The target was a LytTR family transcriptional regulator from Emticicia, possibly a single domain of it. The site was a surface of strands and adjoining loops, and the binder was a nanobody (VHH) of 120 residues.

Target sequence: MKTIRISKKDISPQEILYLESQGNYTMVYLNGNRKTLSSRTLQIFEEKLKDYNFFRVNRSHIVNFAAIEWLSTSCKDMCILLKSAEQFSISRRRRKLLSNIKR

Starting binder: QVQLQESGGGLVQPGGSLRLSCAASGSISSISMMGWYRQTPGNQRELVATIVSDGIIFYADSLKGRFTISRENAENTVYLQMNSLKPEDTAIYYCKYGVRANRYKYRPYWGQGTQVTVSS

The predicted pose of the binder on its target:
């Protein structure tokens, strides 16, 4: 059982739905409508989560692949829909990376 | 402030059809996705169908081609045509509009729901 340390809590990556940059902080959204705020940047989380199926989809968001309901790299806008109904764009640079991984 | 008004729900016999509609009013710039979800007692709300502003449509696999989503751009209205209804389609149906909140994220707006009941 692997966990990562976030704000003095040990959190399983499987509990994380997505992460969102909020100024100098990162909000970590968890299953069960829970969330925790971290003083670490998205870049640090991208490195901490590199061995799990998490993807930096735009400048402000990292998304858990397991939380995705629908993803399209060909749409112009609103390209990711989570099972929890949140929606995100994919930056142009990230579209190619996601296409290679996803399909 | 976006307000969503659903209509078209009701009681129908198995094999019947219903057409749900959802109209948005208020200040409604930058609508990027319209969709339908449903919820049965004791279960999480599930996606039924969605249509993105560029025309891409997605249906949940469980519908087996019985439902058709469509939209009327001029009136910001989304429809769900439900054919060959079965008792397991009984649920509260919600419309959802995604409105751009910023460059990266969209804010969901939900209707209040309309009951669809399929019983013999």
């Amino acid at each position: 059982m692997k966990t990562i340390r976030i704000s003095k809590k040990d959190i399983s990556p499987q509990e994380i739905l997505y992460l969102e940059s909020q100024g100098n902080y990162t909000m970590v959204y968890l299953n069960g409508n829970r969330k925790t705020l971290s003083s670490r940047t998205l870049q640090i989380f991208e490195e901490k989560l590199k061995d799990y199926n998490f993807f930096r989809v735009n400048r402000s968001h990292i998304v858990n692949f397991a939380a995705i309901e629908w993803l399209s790299t060909s749409c112009k806008d609103m390209c990711i829909l989570l099972k929890s109904a949140e929606q995100f764009s994919i930056s142009r640079r990230r579209r190619k990376l996601l296409s290679n991984i996803k399909r | 402030q976006v307000q969503l008004q659903e209509s078209g729900g009701g009681l129908v016999q198995p094999g019947g059809s219903l057409r749900l509609s959802c109209a948005a009013s208020g200040s409604i710039s930058s609508i990027s996705m319209m969709g339908w979800y449903r919820q049965t007692p004791g279960n999480q709300r599930e996606l039924v169908a969605t249509i993105v502003s560029d025309g891409i449509i997605f249906y949940a696999d469980s519908l087996k081609g019985r439902f058709t989503i469509s939209r009327e751009n001029a009136e910001n209205t989304v429809y769900l045509q439900m054919n060959s209804l079965k008792p397991e389609d009984t649920a509260i149906y919600y419309c959802k509009y995604g409105v751009r909140a910023n460059r990266y994220k969209y804010r969901p707006y939900w209707g209040q729901g309309t009951q669809v009941t399929v019983s013999s």

Numbering is sequential along each chain, with no antibody scheme. All structures were computed, and the effect of each swap was inferred from those predictions rather than measured.

At the start, the binder's CDR3 paired backbone to backbone with target Q87 and S89, while CDR2 gathered around target W70. Each swap was made on the baseline, the best design up to that round.

## Round 1: G98A

Binder G98, in CDR3, only grazed target Q87. The model indicated essentially unaltered binding for G98A, and the baseline stayed. Alanine grazed Q87 too. Elsewhere the binder gained contacts with target W70, C79 and S89 but lost packing on M78, changes that may have offset each other.

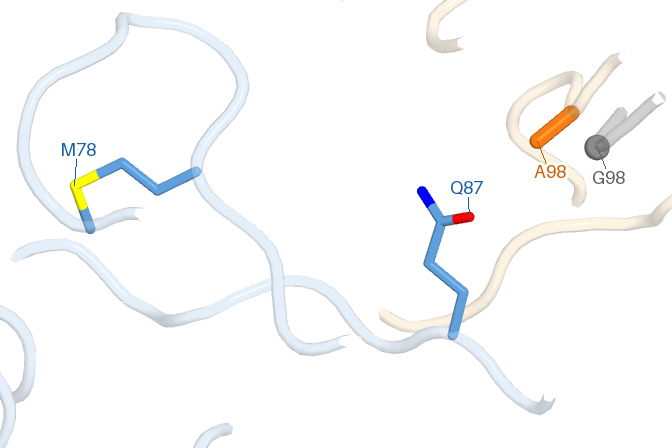
G98A near target M78 and Q87, with the old side chain gray, the new one orange and target residues blue. Dashes in these pictures mark polar contacts in a single prediction; only those that persist from model to model count as bonds in the text.

## Round 2: S32V

Binder S32, in CDR1, rested against target M78. For the S32V variant, predicted binding deteriorated, so serine stayed. No reliable pose emerged, leaving no contacts to explain the loss; a branched, nonpolar side chain may fit poorly here.

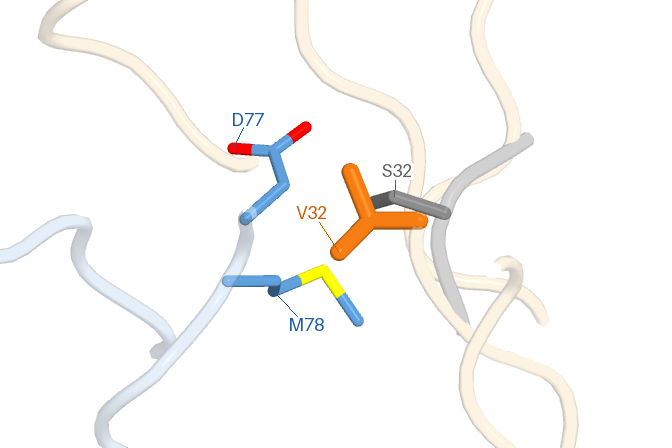
S32V laid onto the earlier pose, with target D77 and M78.

## Round 3: I31F

Binder I31, in CDR1, had no consistent contact with the target. With I31F swapped in, the nanobody ended up a stronger predicted binder and became the baseline.

F31 lay against target K76 and D77, suggesting that the larger ring reached a loop that isoleucine could not. Binder Y37 also met target A85, while binder S32 and M33 lost their packing on target M78, and binder D54 lost its hydrogen bond to the K76 backbone.

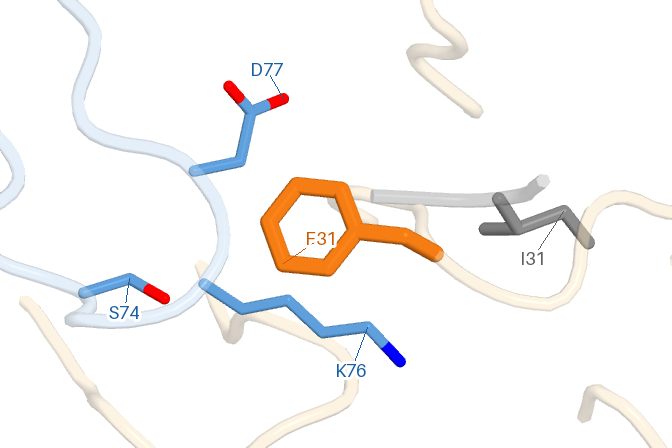
I31F with target S74, K76 and D77, the old binder laid onto the new pose.

## Round 4: Y104D

Binder Y104, in CDR3, covered target N58, R59 and S60, hydrogen-bonded to N58 and R59, and paired backbones with S89. Modelled binding was severely impaired by Y104D, which was dropped. The variant could not be placed with confidence. Aspartate probably removed a broad packing surface and added a charge that is costly to bury.

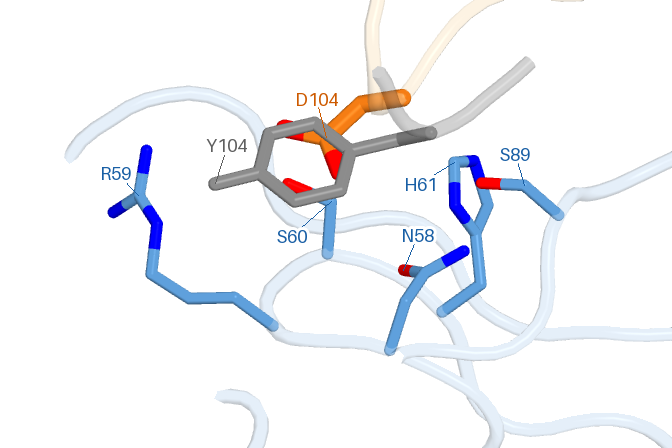
Y104D laid onto the earlier pose, with target N58, R59, S60 and S89.

## Round 5: Y104H

The same tyrosine, lying across target N58 to S60, became histidine. Binding was predicted to deteriorate, and tyrosine stayed. The binder adopted a different pose, with the H104 backbone hydrogen-bonded to target Q87. A smaller, more polar ring apparently could not hold the original arrangement.

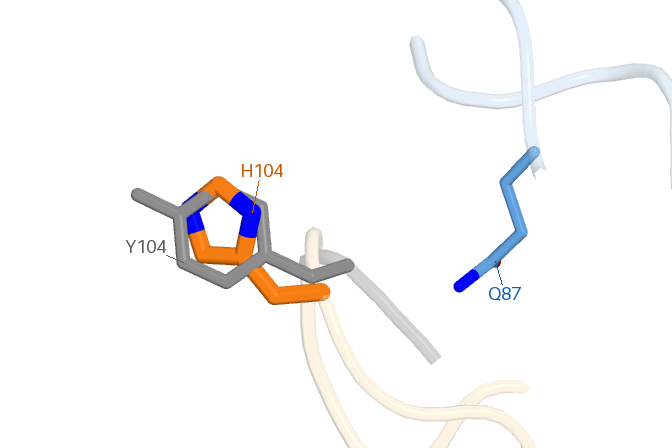
Y104H with target Q87, the old binder laid onto the new pose.

## Round 6: K96H

Binder K96, in CDR3, hydrogen-bonded to the backbone of target A85. Swapping in histidine gave a weaker predicted binder, so lysine was retained. H96 bonded to target Q87 instead. Lysine's reach and charged tip probably suited the A85 backbone better.

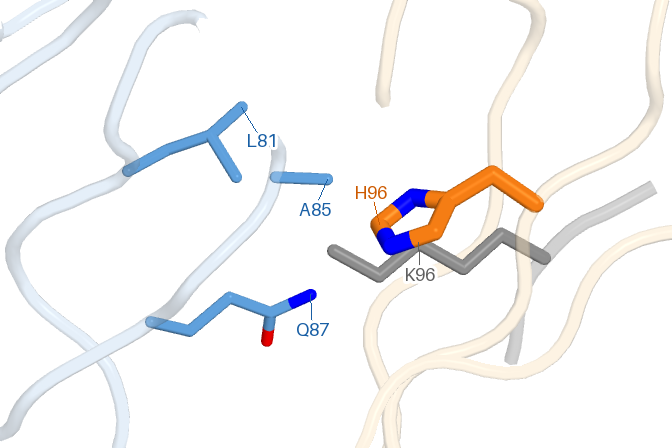
K96H with target L81, A85 and Q87.

## Round 7: F58K

Binder F58, in CDR2, sat against target E69 and W70. The model indicated greatly improved binding for F58K, which joined I31F in the baseline.

K58 still leaned on W70, as lysine's long hydrocarbon stem allows. A positive charge could suit both that aromatic ring and the acidic E69, but no salt bridge appeared, and the contacts alone did not explain so large a gain.

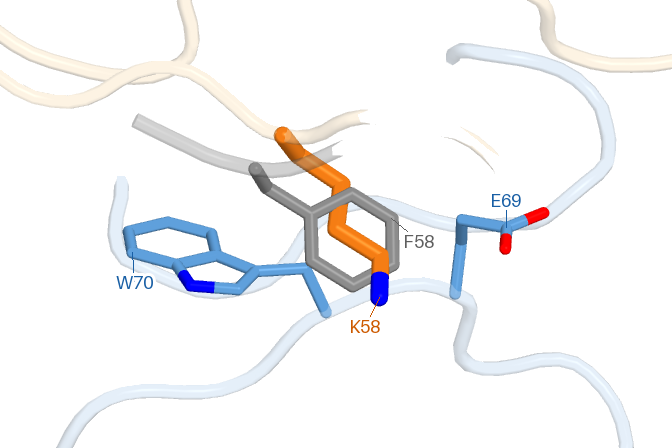
F58K with target E69 and W70.

## Round 8: Y106S

Binder Y106, in CDR3, touched target M78 and paired backbones with Q87. For Y106S, predicted binding persisted about unchanged, and the baseline held. Serine kept both interactions and also packed against Q87, suggesting that the ring was dispensable. Binder I56 and R103 picked up contacts with target C75 and S89, respectively.

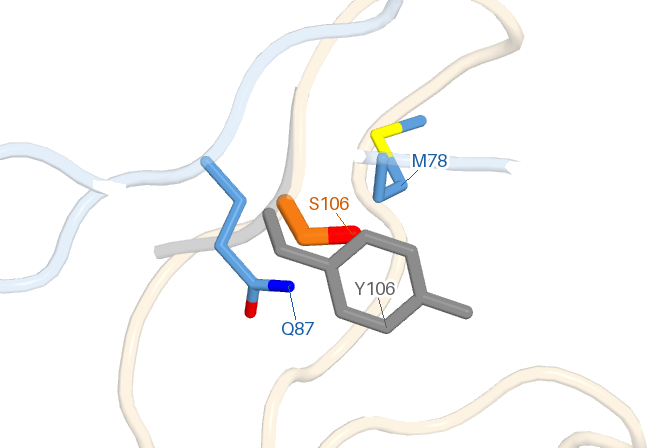
Y106S with target M78 and Q87.

## Round 9: M33I

Binder M33, in CDR1, by now only brushed target M78 and Q87. With isoleucine swapped in, the design came out a weaker binder in the model and was set aside. Yet I33 packed against Q87, and binder I56 against target C75. These added contacts did not explain the loss, though a rigid hydrophobic group may be a poor neighbour for glutamine's amide.

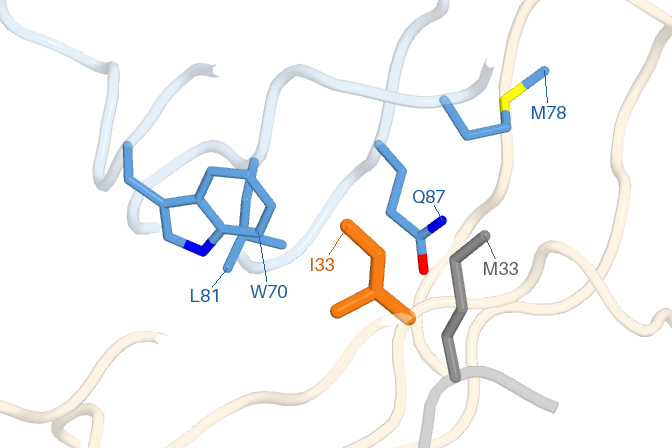
M33I with target W70, M78, L81 and Q87.

## Round 10: M33N

The same methionine, loosely touching target M78 and Q87, became asparagine. Computed binding improved, and M33N entered the baseline. N33 hydrogen-bonded to Q87, and binder K105 gained packing against target H61. A polar side chain probably matched the glutamine better than methionine or isoleucine had.

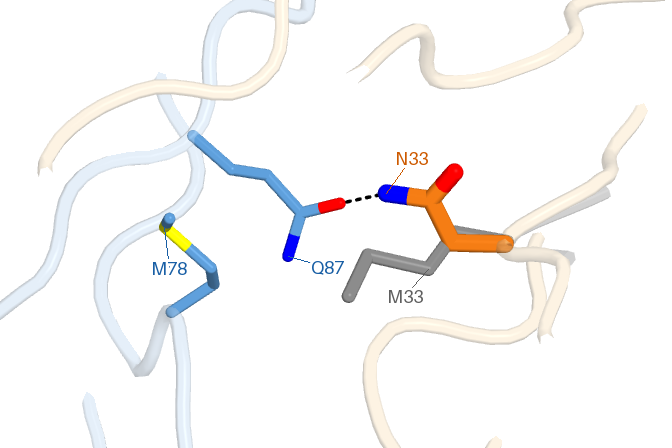
M33N with target M78 and Q87.

## Round 11: K58F

Binder K58, resting on target W70, was returned to phenylalanine. For this variant, predicted binding deteriorated sharply, so lysine stayed. The binder shifted to another pose, with F58 against target F65. This agreed with round 7 and suggested that lysine helped favor the pose on W70.

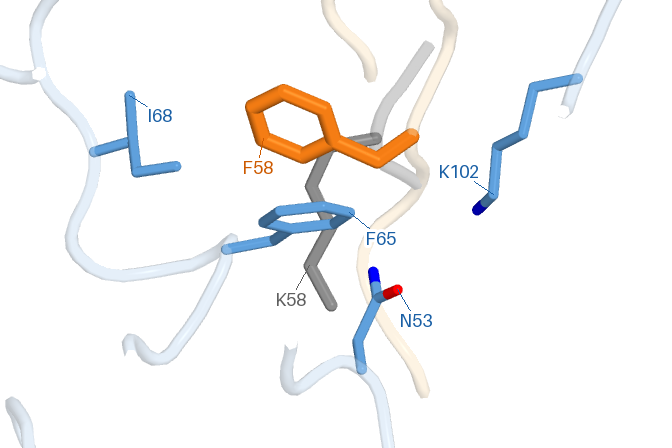
K58F with target N53, F65, I68 and K102, the old binder laid onto the new pose.

## Round 12: N33H

Binder N33 held a hydrogen bond to target Q87. With histidine swapped in, the design was expected to bind much like the baseline, which kept asparagine. H33 only skimmed target M78 and Q87. Since the bond was lost at no evident cost, polarity may have mattered more here than that particular interaction.

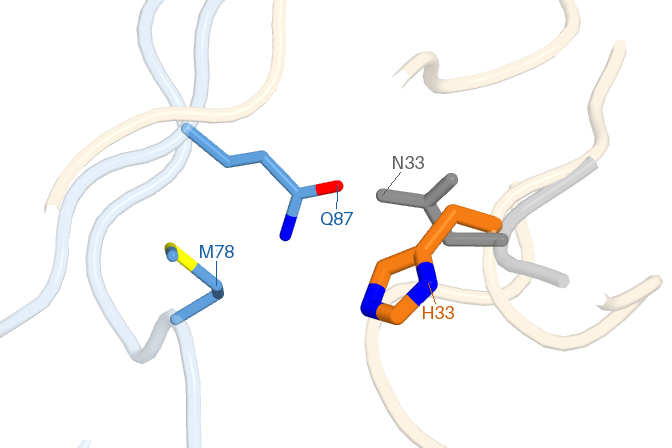
N33H with target M78 and Q87.

## Round 13: Y104V

Binder Y104 still spanned target N58, R59 and S60 and paired with S89. The model indicated heavily impaired binding for Y104V, which was dropped. Valine kept the backbone bond and the N58 contact but no longer reached R59 or S60, and binder K105 lost its packing on target H61. Backbone pairing seemed insufficient without tyrosine's broad ring.

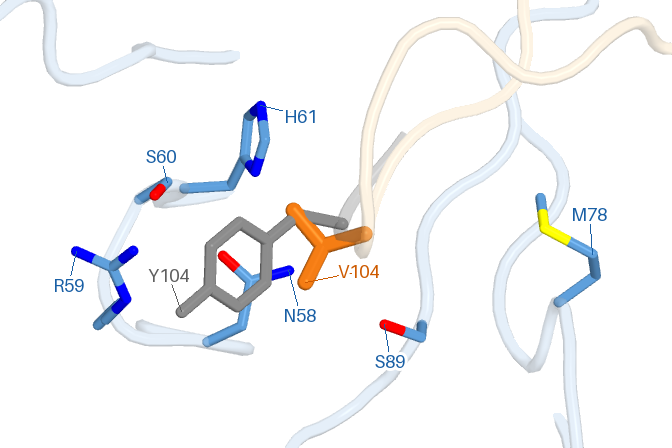
Y104V with target N58, R59, S60, H61 and S89.

## Round 14: N102P

Binder N102, in CDR3, made only glancing contact with target M78. For N102P, predicted binding fell steeply, and asparagine stayed. Proline made no lasting target contact, too small a difference to explain the result. Its constrained backbone may have distorted the loop leading into binder Y104.

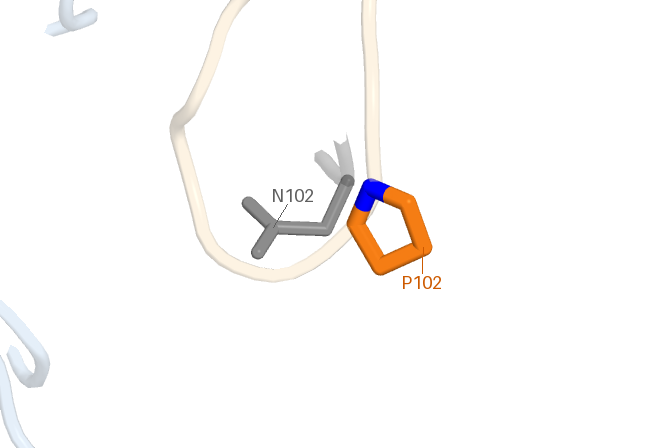
N102P, with no target residue close enough to be drawn.

## Round 15: Y106F

Binder Y106 lay against target M78 and Q87 and shared a backbone hydrogen bond with the latter. Swapping in phenylalanine left predicted binding about level, and the baseline stood. F106 preserved all these contacts, so the hydroxyl apparently contributed little.

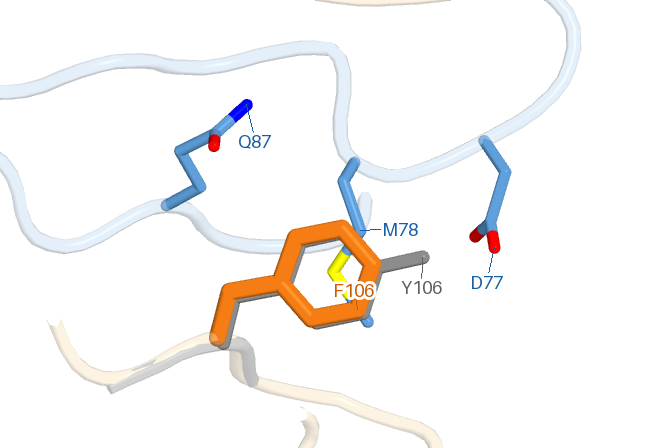
Y106F with target D77, M78 and Q87.

## Round 16: Y106R

The same tyrosine, beside target M78 and Q87, became arginine. Modelled binding was greatly impaired, and the swap was discarded. No dependable pose was found, so the cause remained uncertain. A long, charged side chain may be hard to accommodate against M78, even with the acidic target D77 nearby.

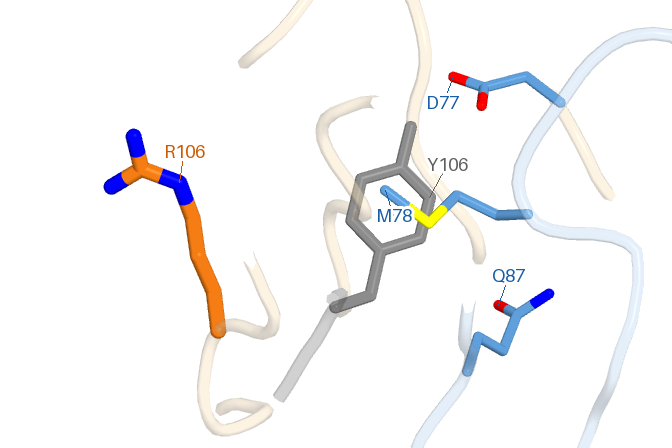
Y106R laid onto the earlier pose, with target D77, M78 and Q87.

## Round 17: Y106T

Threonine replaced binder Y106, which touched target M78 and Q87. Predicted binding persisted roughly unchanged, and tyrosine stayed. T106 lost the packing but kept the backbone bond to Q87. As with serine and phenylalanine, the main chain seemed to supply what mattered.

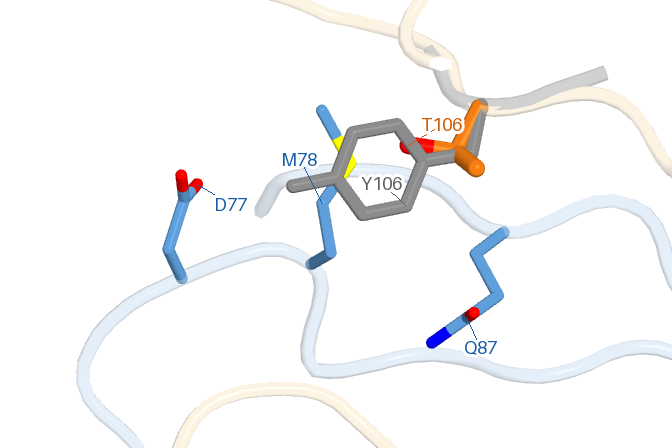
Y106T with target D77, M78 and Q87.

## The resulting design

The best design carried I31F + M33N + F58K. Its predicted binding was far better than that of the start, and its interface was modelled with confidence.

Final binder: QVQLQESGGGLVQPGGSLRLSCAASGSISSFSNMGWYRQTPGNQRELVATIVSDGIIKYADSLKGRFTISRENAENTVYLQMNSLKPEDTAIYYCKYGVRANRYKYRPYWGQGTQVTVSS

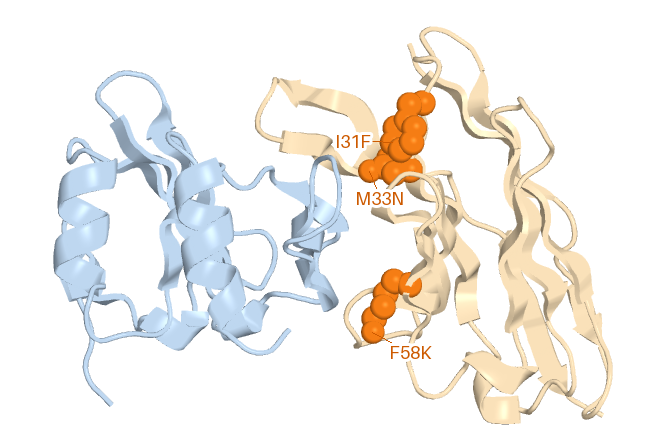
The final complex, with the target pale blue, the binder pale orange and side chains that differ from the start as orange spheres.

The predictions favored a binder whose CDR3 pairs its backbone with target S89 and Q87 through positions 104 and 106. Position 104 preferred tyrosine, spread over target N58 to S60, to every replacement tried. Position 106 accepted uncharged side chains, whether aromatic or small. Binder R100 and K105 formed salt bridges with target D77 and E20, respectively, though neither was varied.

Around target W70, the models favored lysine at binder position 58, alongside the untested hydrophobic V52 and I56. In CDR1 they favored polar asparagine or histidine at 33, near target Q87, and phenylalanine at 31, although its loop contacts did not persist in the final model.

On the binder, the predictions argued against shrinking Y104, placing arginine at 106 or proline at 102, and restoring phenylalanine at 58. They also disfavored valine at 32, histidine at 96 and hydrophobic side chains at 33.